# Computed Effects of Mutations in a Minibinder Against an Arc Family DNA-Binding Protein

## Target surface and starting design

The surface covered by the binder was almost entirely helical. Leucine, isoleucine and alanine side chains formed greasy patches on it, and histidine, glutamine, arginine and acidic residues lay between and around them. It belonged to an Arc family DNA-binding protein from *Acetobacter*, and the binder was a 63-residue minibinder. The structures and the outcomes reported here all came from models, and no experiment has checked them.

Target sequence: MSESDSQFRIRLPSPLKAKVEKSAADNGRSLNSEIVIRLAREPTDNGKLMDFLREEAAELEAQIPGIKWELDQAHKRLGEMITTLTETDQPVTDDKIALLQTQTRFYRARLEEAESRLRRIRRVIEE

Starting binder sequence: SLLEEVRESLKRKSPRTVLKEIFERFRENPDKRYDPEGRSDFYEIEDAASFLARELVADRARR

The two are predicted to dock like this:
Amino acid sequence: MSESDSQFRIRLPSPLKAKVEKSAADNGRSLNSEIVIRLAREPTDNGKLMDFLREEAAELEAQIPGIKWELDQAHKRLGEMITTLTETDQPVTDDKIALLQTQTRFYRARLEEAESRLRRIRRVIEE
Amino acid sequence: SLLEEVRESLKRKSPRTVLKEIFERFRENPDKRYDPEGRSDFYEIEDAASFLARELVADRARR
């Protein structure tokens, strides 16, 4: 041990000591090294996974307002068409009606997918 | 559901009248235009409005 290392004594239950001794032997390490590695294991692969999920959640949180805005614009265009049809005699083609319906369905589906994914990620993070 | 309600209303009302009534419900409840947990009657308003718009266009063409 170097001069910079500190020393302390701990009492391990015999079953835990035996388990750690076996793990140390299997890994070709001393008991001290095995304990130090286990205590220093953060960040771990689990830590990297949590960081990835937090970043994905943040990106979804940033994207969702824009998707909501697009859906709101699609609803406004649908409302303008309906106002034209109900308040004037101006023609509206079947192609225009189909386009507006498809746009609304598209952005609604995108929003549902994004919010569902965000909810699933948040459940994992908060456990 | 809403499409069933619309078809029943068309027995007594013009497509124009039914379309106005359905879309006024939509405009009066803007926060209900989306249901993130699944399909609801609110999502049917978009499909009902499109159906009625086509009925109104077809009705005008027959005049």

In the starting model, two binder helices did most of the work. Helix 2 placed Leu19 and Phe23 against target Ile82, while Arg16 and Lys20 sat near target Thr86 and Glu87. The long helix 4 ran from Arg39 past Arg60. Its Glu46 and Asp47 met polar and charged target residues, and Ala53 and Leu56 met target Ile97 and Leu85. Between these helices, Arg33 formed a salt bridge with target Asp72. Each variant below was built from the best design so far and compared with it.

## 1. S50F

Ser50, in the middle of helix 4, touched only target Gln101. The mutation S50F replaced this small polar side chain with a large aromatic one. Computed binding went up by a large margin, and the mutation was carried forward. Phe50 packed on target Leu78, Met81, Leu100, Gln101 and Thr104, while Asp47 lost its hydrogen bond to Gln101. The likely reason was size and greasiness: phenylalanine covered nonpolar surface that serine could not reach.

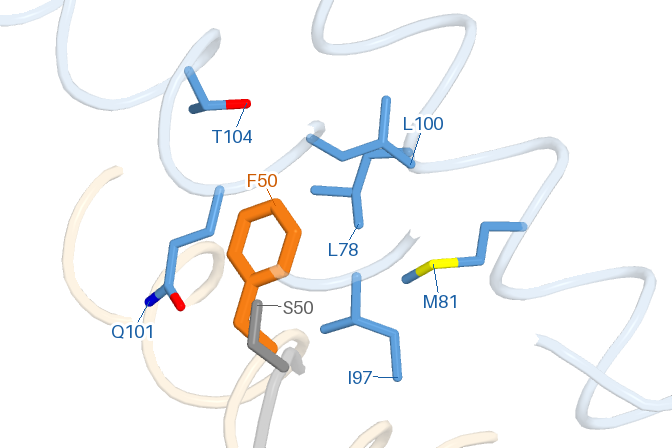
S50F in close-up, with the old side chain in gray, the new one in orange, and target residues Leu78, Met81, Ile97, Leu100, Gln101 and Thr104 in blue. These views use one predicted model apiece and draw its polar contacts as dashes; a bond that most other predictions lack is treated as absent in the text.

## 2. E46T, D47E and F50M

Three helix 4 residues changed together. Glu46 had contacted target His75 and formed a salt bridge with Arg108, Asp47 had formed salt bridges with Arg105 and Arg108, and Phe50 had filled the greasy patch around Leu78 and Leu100. This variant was inferior by the score, so the best design so far was kept. Thr46 touched only Leu78, Glu47 kept Arg105 but lost Arg108, and Met50 no longer reached Met81 or Thr104. Fewer charge pairs and less packing may both have contributed, but the combination could not separate them.

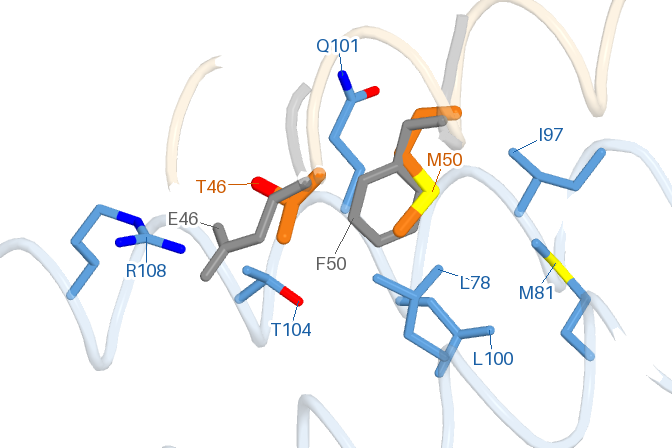
F50M and E46T in close-up, with target residues Leu78, Met81, Ile97, Leu100, Gln101, Thr104 and Arg108.

## 3. L19F, Y43F and A53E

Leu19 on helix 2 packed on target Ile82, Leu85 and Thr86. On helix 4, Tyr43 contacted Arg108 and Glu112, and Ala53 lay lightly against Met81, Leu85 and Ile97. The variant replaced them with phenylalanine, phenylalanine and glutamate. The modelled interface deteriorated sharply, and none of the mutations was kept. The model could not place any of the three new side chains reliably, so their contacts are unknown. A charged glutamate beside nonpolar residues was one plausible problem, though the blame could not be assigned to it alone.

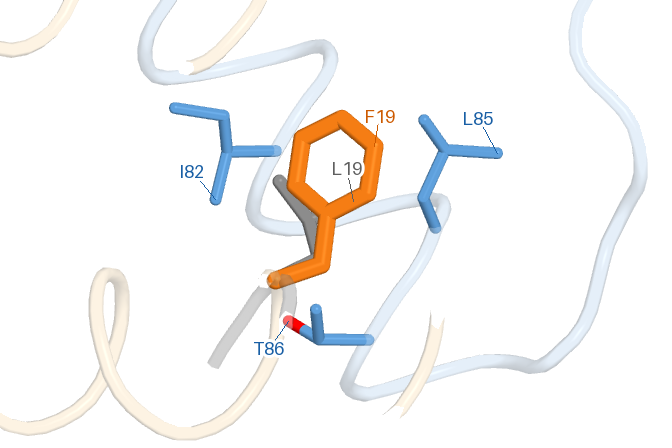
L19F in close-up, with target residues Ile82, Leu85 and Thr86.

## 4. L56Y

Leu56, toward the end of helix 4, packed on target Leu85. The mutation L56Y exchanged it for a larger aromatic residue carrying a hydroxyl group. Computed binding went down, and leucine was retained. Tyr56 still packed on Leu85 and added a hydrogen bond to its backbone, but Arg60 lost its own hydrogen bond to that backbone and Glu46 lost its packing on His75. The bulkier side chain may have disturbed its surroundings more than the new bond repaid.

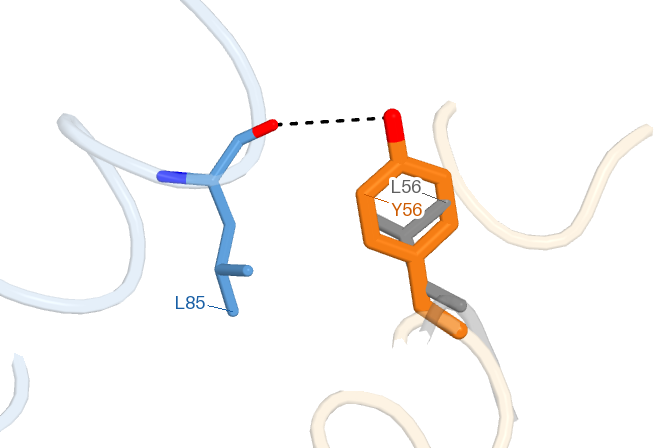
L56Y in close-up, with target residue Leu85.

## 5. R16Y

Arg16, at the start of helix 2, packed on target Thr86 and hydrogen-bonded to its backbone. The mutation R16Y removed the positive charge and introduced an aromatic ring. By the score, the variant was far inferior to the best design so far, which remained unchanged. Yet Tyr16 kept both contacts with Thr86. Elsewhere, Leu19 lost Leu85 and Tyr43 lost Glu112, while Tyr34 gained a hydrogen bond to Asp72. These modest shifts did not explain so large a drop.

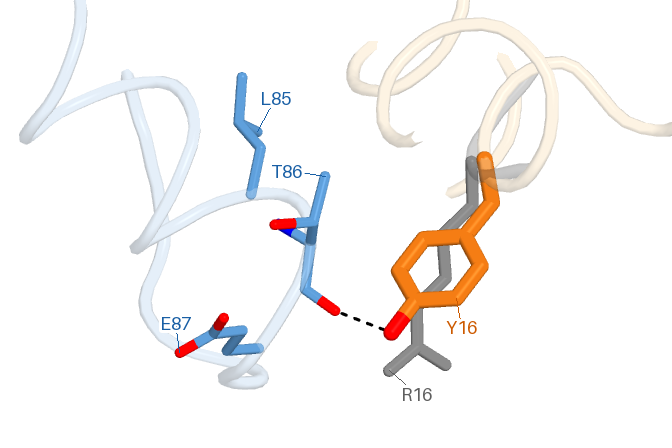
R16Y in close-up, with target residues Leu85, Thr86 and Glu87.

## 6. F26H, R39F and F42Y

Phe26 on helix 2 packed on target His75 and Leu78, and Phe42 on helix 4 also packed on His75. Arg39, at the start of helix 4, formed salt bridges with Glu112 and Glu115. All three residues changed at once. A large fall in computed binding followed, and the variant was dropped. His26 made only slight contact with His75, Phe39 had no lasting target contact, and Tyr42 still packed on His75. Losing a positive charge opposite two glutamates probably hurt, but its share could not be isolated.

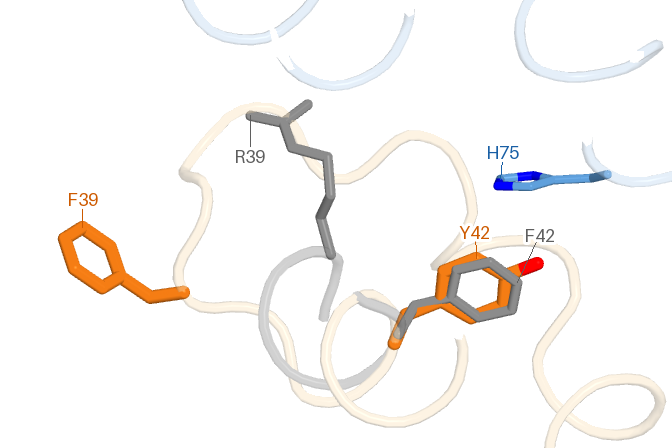
R39F and F42Y in close-up, with the old binder laid onto the new pose and target residue His75 shown.

## 7. F50N

Phe50 was tested alone with a small polar replacement, F50N. It had packed on target Leu78, Met81, Leu100, Gln101 and Thr104. The modelled interface became far worse, and phenylalanine stayed. Asn50 packed on Gln101 and hydrogen-bonded to it, but left the nonpolar residues uncovered. Phe26 also lost Leu78, and Arg33 lost its packing on His75. One polar bond apparently did not make up for the lost greasy contact.

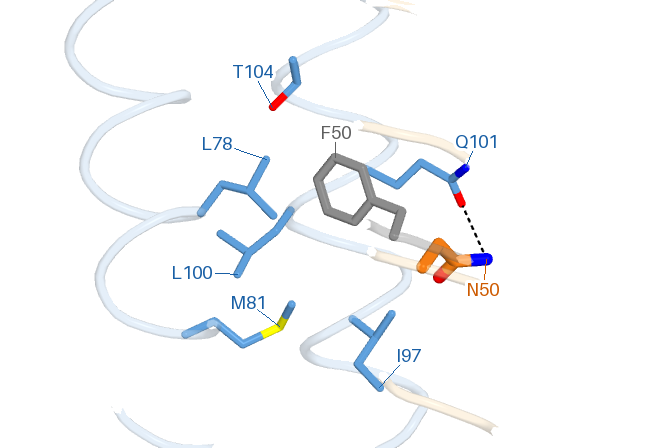
F50N in close-up, with target residues Leu78, Met81, Ile97, Leu100, Gln101 and Thr104.

## 8. L19R, R39H and Y43R

This variant changed Leu19, which packed on target Ile82, Leu85 and Thr86; Arg39, which paired with Glu112 and Glu115; and Tyr43, which contacted Arg108 and Glu112. Their replacements were arginine, histidine and arginine. Computed binding dropped heavily, and the best design so far stood. The binder shifted on the target. Arg19 kept Ile82 and hydrogen-bonded to Thr83 and Thr86, His39 had no steady partner, and Arg43 formed a salt bridge with Glu112 while packing on the like-charged Arg108. With the whole pose displaced, no single mutation could be blamed.

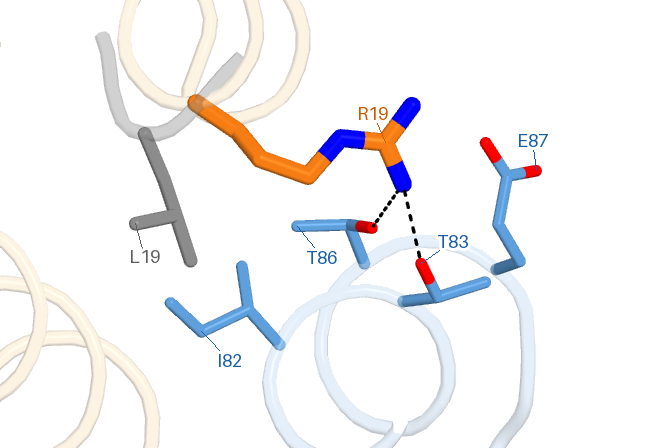
L19R in close-up, with the old binder laid onto the new pose and target residues Ile82, Thr83, Thr86 and Glu87 shown.

## 9. F50M

Here F50M was tested alone, replacing the aromatic ring at the center of helix 4 with a flexible nonpolar chain. Phe50 had packed on five target residues: Leu78, Met81, Leu100, Gln101 and Thr104. The variant scored below the best design so far and was not adopted. Met50 kept Leu78, Leu100 and Gln101 but not Met81 or Thr104, and Glu46 lost its packing on His75. Methionine was greasy enough for the site, but probably filled it less completely.

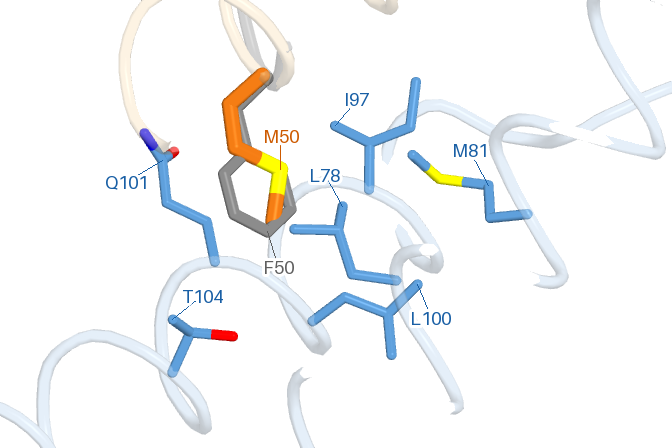
F50M in close-up, with target residues Leu78, Met81, Ile97, Leu100, Gln101 and Thr104.

## 10. R60K

Arg60, near the end of helix 4, hydrogen-bonded to the backbones of target Leu85 and Thr88. The mutation R60K preserved the positive charge on a different side chain. Computed binding was essentially unchanged, and arginine was kept. Lys60 made the same two backbone hydrogen bonds. Arg16 gained a salt bridge with Glu87, while Arg39 lost one with Glu112. The shared charge and hydrogen-bonding ability offered a simple explanation for the near tie.

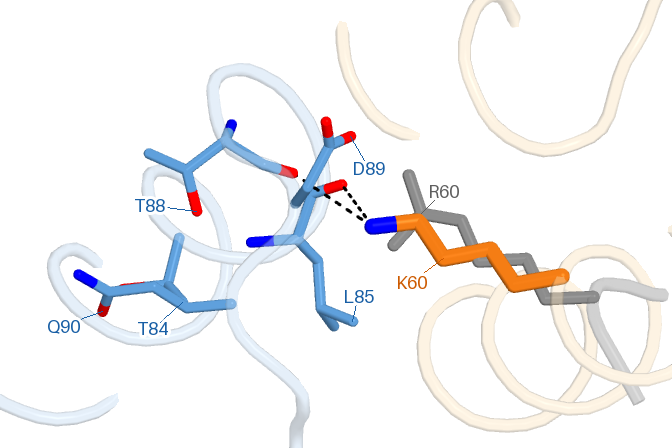
R60K in close-up, with target residues Thr84, Leu85, Thr88, Asp89 and Gln90.

## 11. K20I, R39Q and F50L

Lys20 on helix 2 packed on target Thr86, Arg39 formed salt bridges with Glu112 and Glu115, and Phe50 covered the patch around Leu78 and Leu100. They became isoleucine, glutamine and leucine. The result was far inferior by the score, and the variant was discarded. Ile20 still packed on Thr86, but Gln39 had no steady target contact and Leu50 kept only Leu78 and Gln101. Lost charge pairing and a smaller side chain at position 50 were both likely contributors, in unknown proportion.

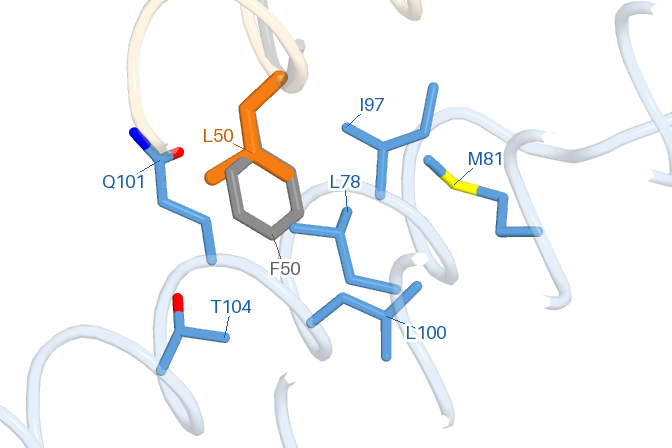
F50L in close-up, with target residues Leu78, Met81, Ile97, Leu100, Gln101 and Thr104.

## 12. R16Y, F23W and V57A

On helix 2, Arg16 packed on target Thr86 and bonded to its backbone, and Phe23 packed on Gly79 and Ile82. Val57 on helix 4 made light contact with Leu85, Val92, Asp94 and Ile97. The variant introduced tyrosine, tryptophan and alanine. The modelled interface deteriorated, and all three mutations were set aside. Tyr16 lost the backbone bond but reached Leu85; Trp23 added His75 and Leu78; Ala57 lost Asp94. Phe26 and Arg33 each lost a contact too. Tryptophan's wider reach did not rescue the set, and its own effect remained hidden.

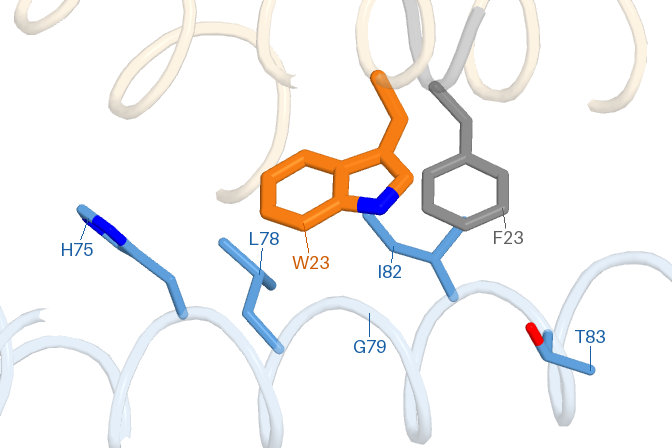
F23W in close-up, with target residues His75, Leu78, Gly79, Ile82 and Thr83.

## 13. F42D

Phe42, on helix 4, packed on target His75. The mutation F42D replaced its ring with a small, negatively charged side chain. Computed binding went down, so phenylalanine remained. Asp42 made no steady target contact, and Arg39 lost its salt bridges with Glu112 and Glu115. The loss of the aromatic contact was a likely cause.

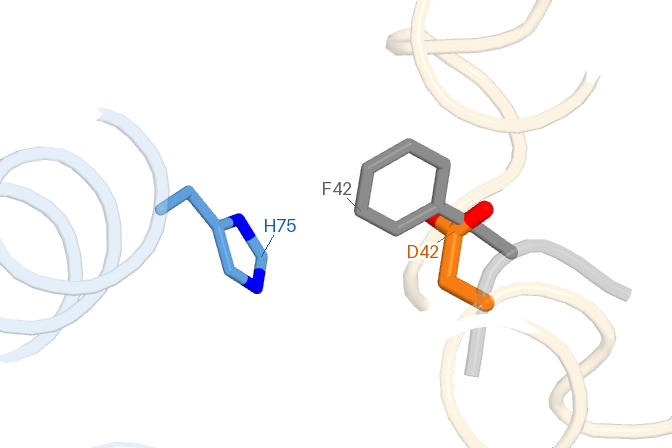
F42D in close-up, with target residue His75.

## 14. E46V

Glu46, midway along helix 4, packed on target His75, hydrogen-bonded to it and formed a salt bridge with Arg108. The mutation E46V removed the charge and left a compact nonpolar side chain. Computed binding went up, and E46V joined S50F in the best design so far. Val46 kept only the packing on His75. Tyr34 gained packing and a hydrogen bond at Asp72, although Leu19, Phe26 and Arg33 each lost a contact. The contact changes did not clearly account for the gain; a lower cost of burying an uncharged residue was one possibility.

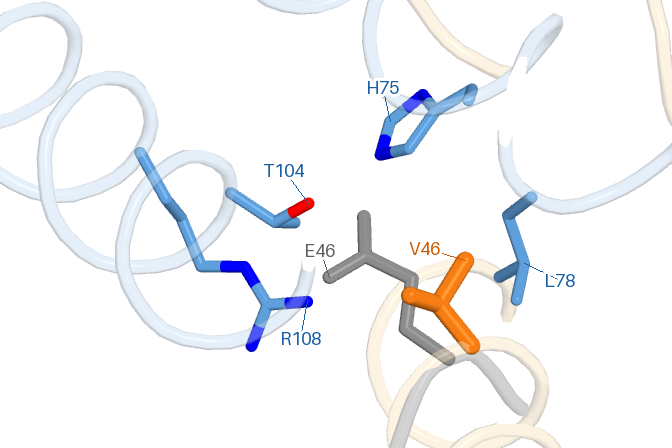
E46V in close-up, with target residues His75, Leu78, Thr104 and Arg108.

## 15. Y43W, V57N and R60K

All three mutations lay on helix 4. Tyr43 packed on target Leu71 and Arg108, Val57 on Asp94 and Ile97, and Arg60 hydrogen-bonded to the backbone of Leu85. Computed binding held level, and the variant was not carried forward. Trp43 added Glu112, Asn57 exchanged its packing for hydrogen bonds to Asp94 and the Val92 backbone, and Lys60 bonded to the backbones of Leu85, Thr88 and Gln90. Arg54 lost its salt bridge with Asp94. Gains and losses may have offset one another.

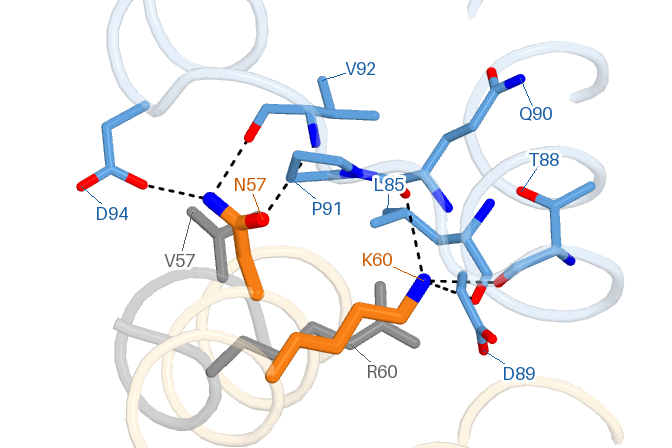
V57N and R60K in close-up, with target residues Leu85, Thr88, Asp89, Gln90, Pro91, Val92 and Asp94.

## 16. R16G, Y43E and A49L

Arg16 contacted target Thr86 through packing and a backbone hydrogen bond, Tyr43 packed on Leu71 and Arg108, and Ala49 lay lightly against Leu78 and Ile82. They became glycine, glutamate and leucine. The score barely distinguished this variant from the best design so far, which was left as it was. Gly16 had no steady contact, Glu43 gave up Leu71 but formed a salt bridge with Arg108, and Leu49 packed on Leu78. The added charge pair and greasy contact may have balanced what was lost.

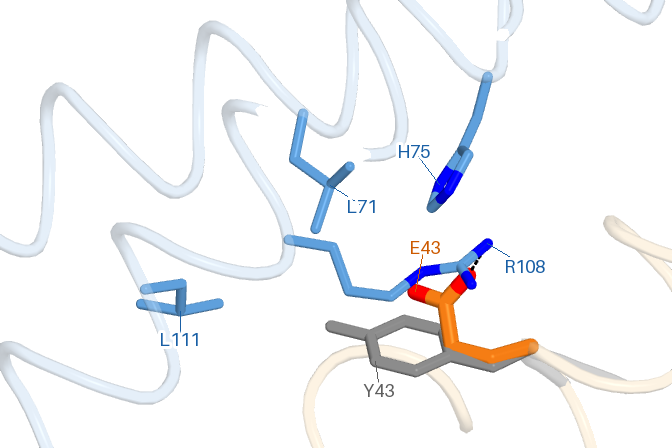
Y43E in close-up, with target residues Leu71, His75, Arg108 and Leu111.

## 17. R16L, R33Q and A49L

Arg16 again started with its packing and backbone hydrogen bond at target Thr86, Arg33 with a salt bridge to Asp72, and Ala49 with slight contact at Leu78 and Ile82. The replacements were leucine, glutamine and leucine. The modelled interface improved, and all three mutations were carried forward. Leu16 kept the packing on Thr86, Gln33 hydrogen-bonded to Asp72 and His75 and packed on His75, and Leu49 packed on Leu78. Lys20 lost its salt bridge with Glu87. Broader contact at positions 33 and 49 was a plausible source of the gain, but the mutations were not separated.

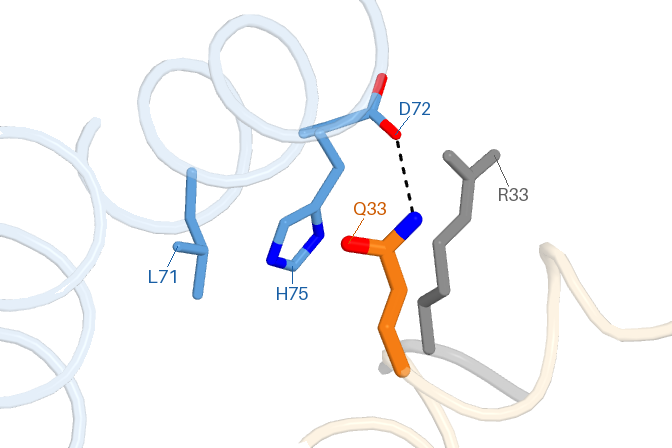
R33Q in close-up, with target residues Leu71, Asp72 and His75.

## Final design

The best design overall was this last variant, which combined R16L, R33Q, E46V, A49L and S50F. Its computed binding was far better than that of the starting design.

Final binder sequence: SLLEEVRESLKRKSPLTVLKEIFERFRENPDKQYDPEGRSDFYEIVDALFFLARELVADRARR

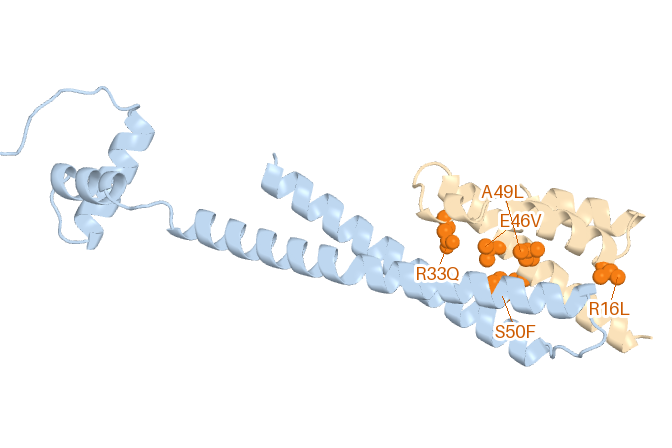
The whole final complex, with the target in pale blue, the binder in pale orange, and the side chains that differ from the start as orange spheres.

## What this target wants from a binder

The predictions favored a greasy center on helix 4. Position 50 gave the clearest lesson: phenylalanine, set against target Leu78, Leu100 and Thr104, surpassed serine, methionine and asparagine in direct comparisons, and leucine also fared poorly within a combination. Position 46 favored valine over glutamate near His75. Threonine there was tested only alongside other mutations.

Around that center, the predictions favored leucine over tyrosine at position 56, against Leu85, and phenylalanine over aspartate at position 42, against His75. Leucine at position 49 and glutamine at position 33 belonged to the best set, but neither was tested alone. At position 16, tyrosine alone was costly, whereas leucine was accepted within a successful combination.

At the edges, a positive charge suited position 60, where arginine and lysine were nearly equivalent beside the backbone of Leu85. Arginine at position 39 faced Glu112 and Glu115, and every variant that replaced it fell far behind, though always with other mutations present. Leu19, against Ile82 and Thr86, carried a similar warning with the same doubt.

The predictions therefore advised against small polar or charged side chains facing the greasy patch, and against assuming that an added hydrogen bond would repay lost packing. They also advised testing combined mutations singly before crediting any one of them.